Client: The binder covers a strand edge and neighbouring loops and helices on a bacterial CarD-like/TRCF RNAP-interacting domain-containing protein.

The target is: MFKVGDKVIHNSYGLCEIATIENQDTYYGKQNCYIIYMQKTKIMIPVVHAEMLRYPIKKEEVVKVLEVLGKTDGLSDEIPCKERIKVFTEKLVSNDILKIAEVLRNLTGLDTVDKLKGPEKNLFERINKILSDEISFVQNISKQEAQRLIHTCLKKIRESAKCHKK

The starting minibinder is: QKLRMFGLKTKGQGPWSIFEVDDPEIIEILKEFMKVAKKKKGSISDEEYDKEMDKLFELAKKNEDLQNIFAPGHFDYAEEEFEKQKQ

Consultant: Every structure and binding outcome here comes from computation, not measurement. Binder I18 and E20 pair backbones with target M44 and K42, while the binder's third helix meets the target's Q39 loop, Y13 and R126.

Client: Judge the mutant with E20->N, K61->R and H74->F: does binding drop?

Consultant: Yes, predicted binding drops. The original residues provide pairing with target K42, a salt bridge to E125 and a hydrogen bond to S12, respectively. The mutant cannot be placed reliably, so contacts cannot identify the cause.

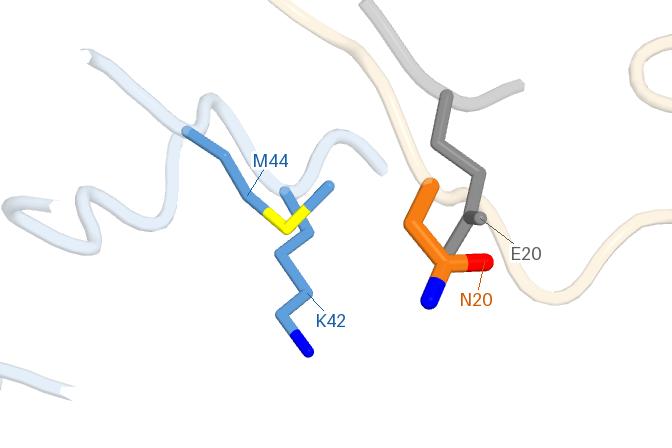
E20->N beside target K42 and M44, with the old side chain gray, the new orange and target residues blue. Throughout, dashed lines are the polar contacts of just the one model drawn; the text counts only contacts that most of the models share.

Client: Do I18->M and D65->E improve, impair or maintain binding?

Consultant: They likely maintain it. Methionine keeps isoleucine's contacts with target T26 and M44, including the backbone pairing. The longer glutamate still hydrogen-bonds to target Q39, K40 and T41, suggesting room for either acid.

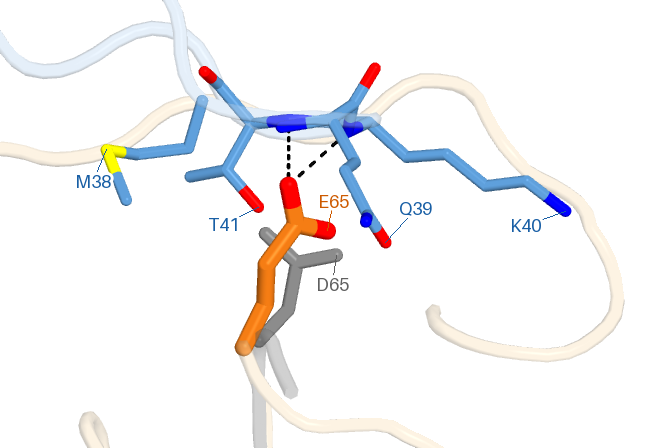
D65->E beside target M38, Q39, K40 and T41.

Client: Predict the consequence of D50->Y and H74->T for engagement.

Consultant: Probably no change. Binder position 50 has no lasting contact either way. Threonine only brushes target S12 and Y13, so histidine's hydrogen bond and packing there seem dispensable.

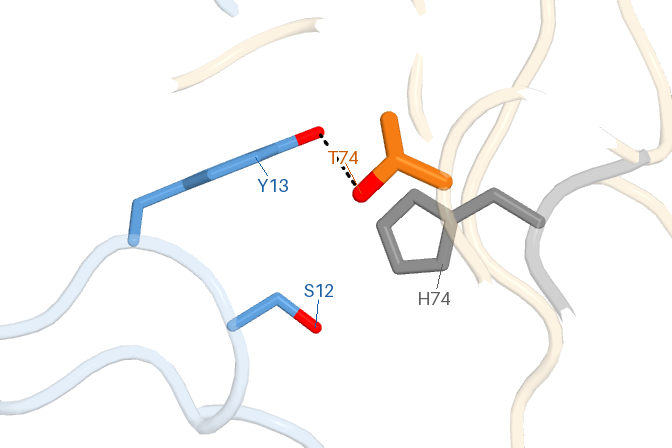
H74->T beside target S12 and Y13.

Client: Imagine only P15->A and F82->I added to the reference, our best design so far. How does affinity compare?

Consultant: Predicted affinity is comparable. Binder position 15 trades target Y27 for M52, plausibly an even exchange of nonpolar contacts, and position 82 stays off the interface.

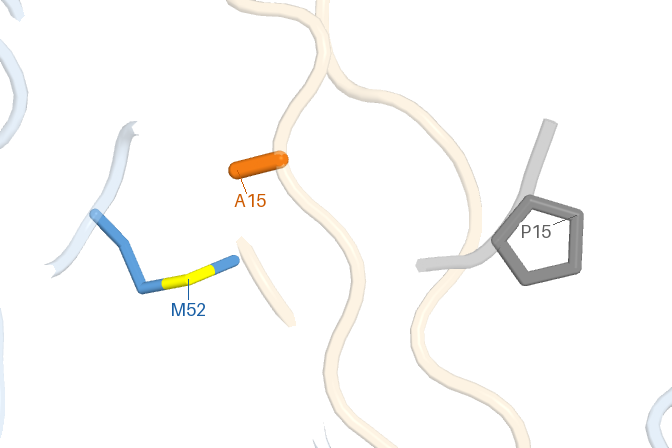
P15->A near target M52, with the old binder laid onto the new pose.

Client: Does binding drop with S17->N and V21->I?

Consultant: No, it is predicted to hold steady. Asparagine hydrogen-bonds to target H10, which serine only grazes, without evident benefit. Isoleucine rests on target T41 just as valine does.

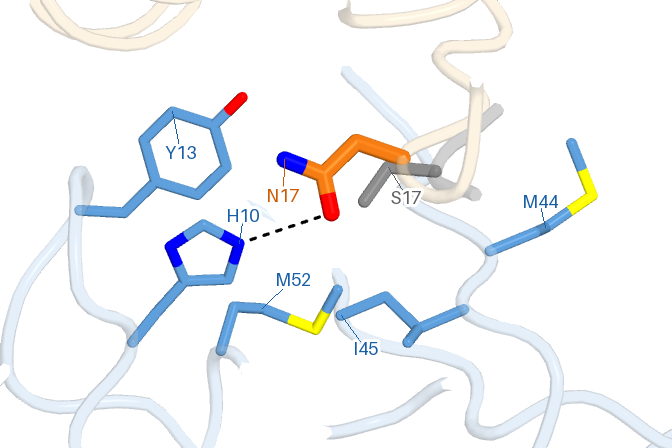
S17->N among target H10, M44, I45 and M52.

Client: Estimate the effect of F19->L and K61->Q.

Consultant: They likely maintain binding. Leucine keeps target T41 but loses Y13 and I43, while glutamine exchanges the salt bridge with target E125 for contact with N122. Neither the ring nor the charge appears essential.

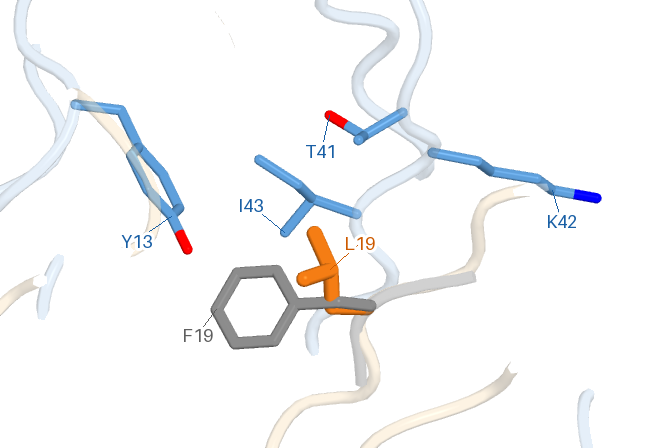
F19->L beside target Y13, T41 and I43.

Client: What do K41->R and Y77->D mean for engagement?

Consultant: Probably no change. Neither binder position contacts the target consistently, before or after, which may explain why even replacing a ring with an acid is tolerated.

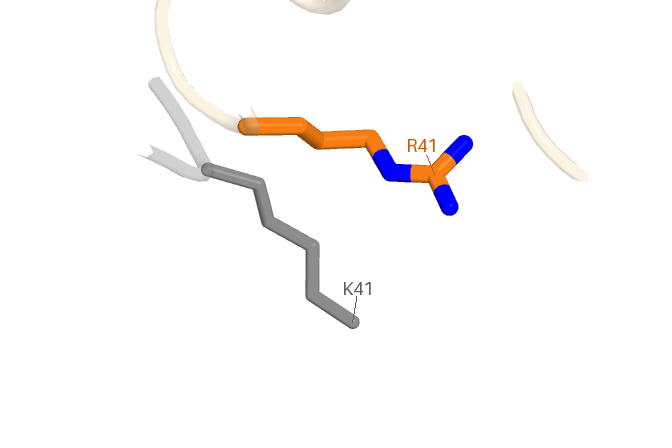
K41->R, with the old binder laid onto the new pose and no target residue close enough to draw.

Client: How does affinity compare with I18->L, D65->E and P72->T?

Consultant: Modelled affinity is roughly unchanged. Leucine preserves the pairing with target M44. Glutamate keeps hydrogen bonds to target T41 but not Q39 or K40, and threonine gives up proline's packing against target T89 and L123. Those losses seem affordable.

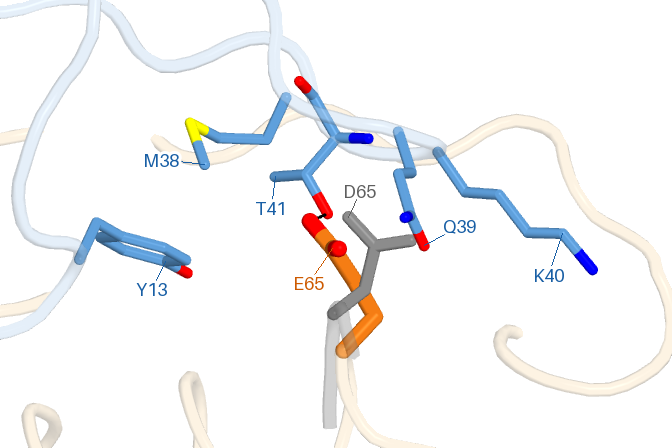
D65->E beside target Q39, K40 and T41.

Client: Judge R4->A, D46->Q and N68->Q: does binding drop?

Consultant: Yes, it is predicted to drop. In the reference, binder R4 hydrogen-bonds to target D25's backbone, binder N68 engages target Y13 and R126, and binder D46 makes no stable contact. No dependable pose emerges for the mutant, leaving the loss unexplained.

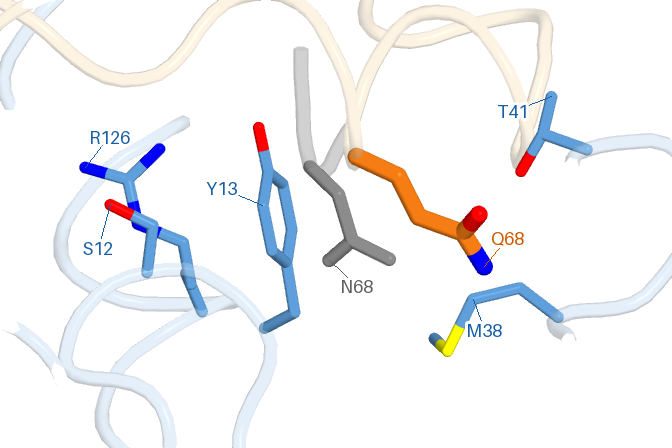
N68->Q among target S12, Y13, M38 and R126.

Client: Do I26->R and H74->Q improve, impair or maintain binding?

Consultant: They likely improve it, and this mutant becomes the reference. Arginine, in the binder's first helix, keeps isoleucine's contact with target K40 and adds a hydrogen bond to Q39; its long stem and polar tip may suit both jobs. Binder position 74 leaves target S12 and Y13 for T89. Either edit could be responsible.

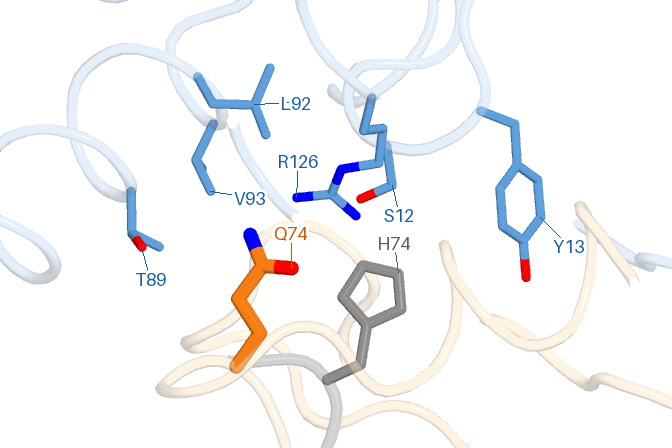
H74->Q with target S12, Y13, T89 and V93.

Client: Predict engagement after S17->Q and P72->S.

Consultant: Probably stronger, so both carry forward. On the binder's second strand, glutamine turns glancing contacts into a hydrogen bond with target H10 and packing against M52. Binder position 72 lets go of target P119. Glutamine's reach may help, since the shorter asparagine mutant shows no gain, but neither edit is isolated.

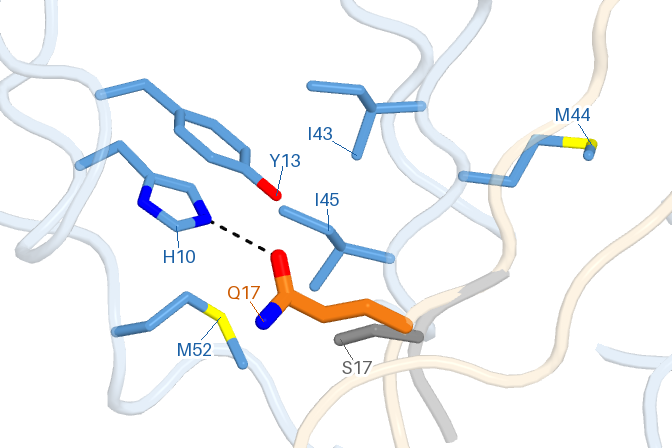
S17->Q among target H10, Y13 and M52.

Client: Imagine the reference with R4->F, N68->A and F75->L. How does affinity compare?

Consultant: Expected affinity is higher, making this the reference. Phenylalanine trades the hydrogen bond to target D25 for nonpolar contact with M44. Where asparagine lies against target Y13 and M38, alanine meets Y13 and S12, hydrogen-bonding to the latter through its backbone. Its small size may let the helix settle closer, though credit cannot be divided. Binder position 75 remains outside the interface, while binder F57 gains target G118 and P119.

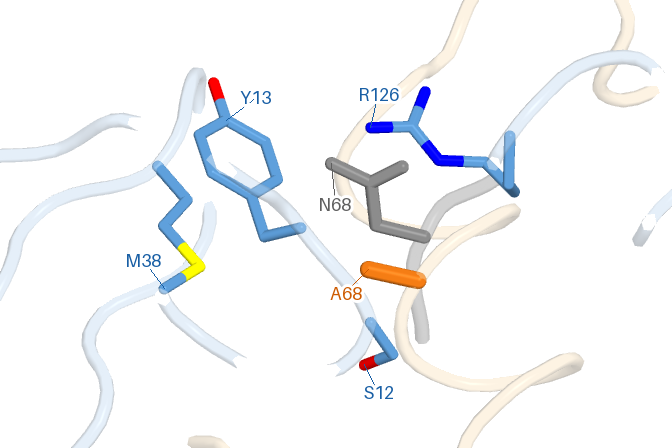
N68->A among target S12, Y13, M38 and R126.

Client: Does binding drop with Q17->L and A68->S?

Consultant: Yes, computed binding drops. Leucine touches target I45 and M52, but its side chain cannot hydrogen-bond to H10. Serine keeps target Y13 and loses the bond to S12. The pose shifts, and binder F57 leaves target G118 and P119, so the lost bonds may help position the binder. The reference stands.

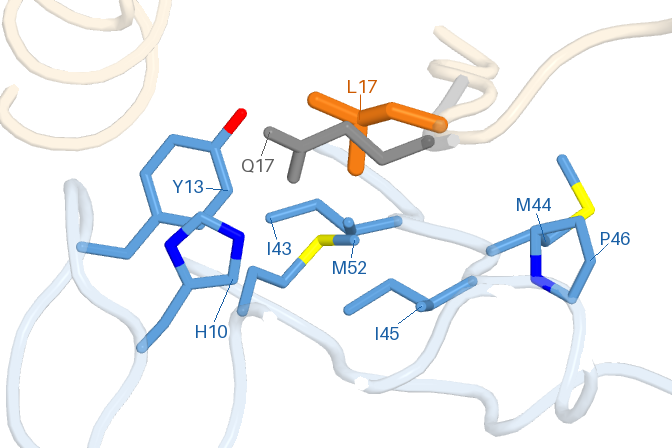
Q17->L among target H10, I45 and M52.

Client: Estimate the effect of W16->V and F57->I.

Consultant: They likely maintain binding, and neither is kept. Valine retains tryptophan's contact with target H49 and adds M52, while isoleucine holds target G118 and N122 but loses P119. The edits may be neutral or may cancel.

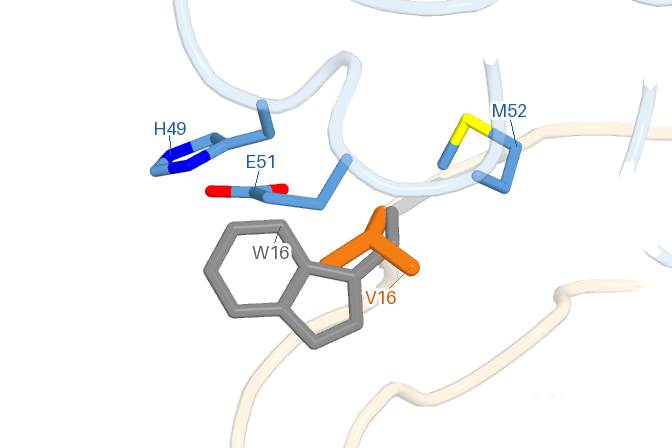
W16->V beside target H49, E51 and M52.

Client: What follows for engagement from K9->P and F70->W?

Consultant: Probably no change. Binder loop position 9 stays clear of the target. Phenylalanine skims target N122, whereas the larger tryptophan reaches P119, apparently to little effect.

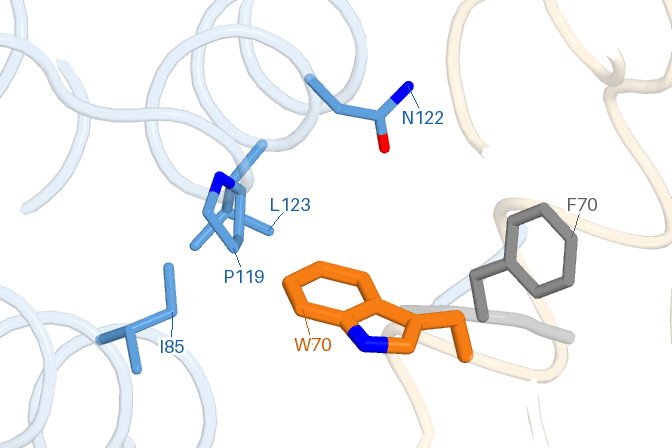
F70->W near target P119, N122 and L123.

Client: How does affinity compare with W16->V and F19->V?

Consultant: Predicted affinity is higher, and both edits are kept. Binder V16 again adds target M52 to H49, while binder V19 gives up phenylalanine's packing against target T41 and I43. Elsewhere, binder L8 gains target Y28, binder Q74 gains target V93, and binder E64 forms a salt bridge with target R126. A slimmer strand may seat better, though neither edit appears alone.

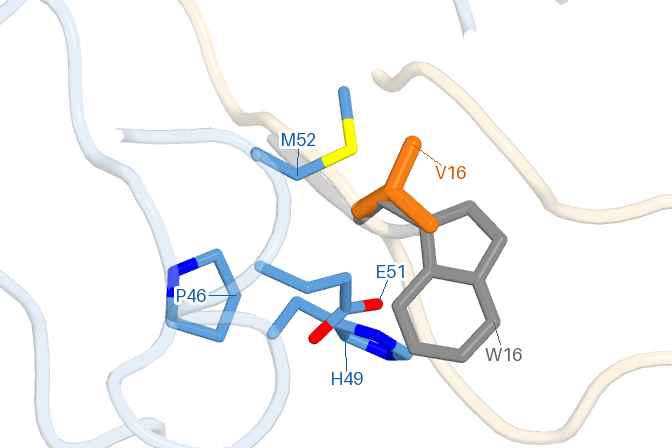
W16->V beside target P46, H49 and M52.

Client: Which design is best overall?

Consultant: That mutant, predicted to bind far better than the start, with a confidently modelled interface. It carries R4->F, W16->V, S17->Q, F19->V, I26->R, N68->A, P72->S, H74->Q and F75->L.

Its sequence is: QKLFMFGLKTKGQGPVQIVEVDDPERIEILKEFMKVAKKKKGSISDEEYDKEMDKLFELAKKNEDLQAIFASGQLDYAEEEFEKQKQ

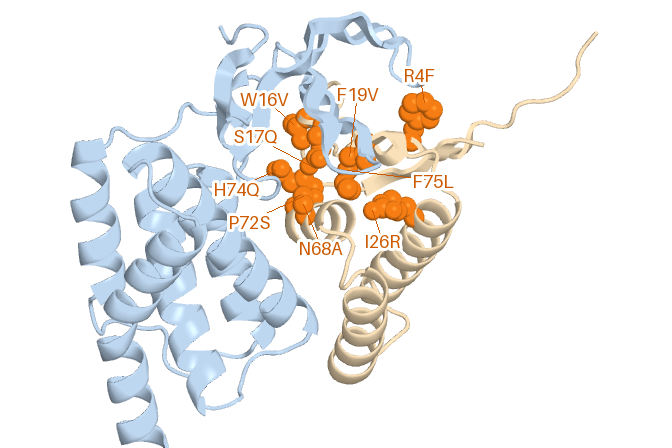
The final complex, with the target pale blue, the binder pale orange and side chains that differ from the start as orange spheres.

Client: What does this target want from a binder?

Consultant: The predictions favor a strand whose positions 18 and 20 pair with the backbone of target M44 and K42. Isoleucine, leucine or methionine serves at 18. Around that pairing, they favor compact nonpolar side chains at binder 16 and 19, and a long polar one at 17, which hydrogen-bonds to target Y13 in the final design.

The target's Q39 to T41 stretch suits acids at binder 23 and 65 and arginine at 26. On the binder's third helix, glutamate at 64 complements target R126 and K129, and alanine at 68 fits beside target S12 and Y13. Binder F6, L8 and P15 cover target Y28 with nonpolar surface.

The predictions discourage combining leucine at binder 17 with serine at 68. They also disfavor the combinations containing E20->N or N68->Q, although no single edit can be blamed, and they suggest little to gain from editing only positions away from the interface.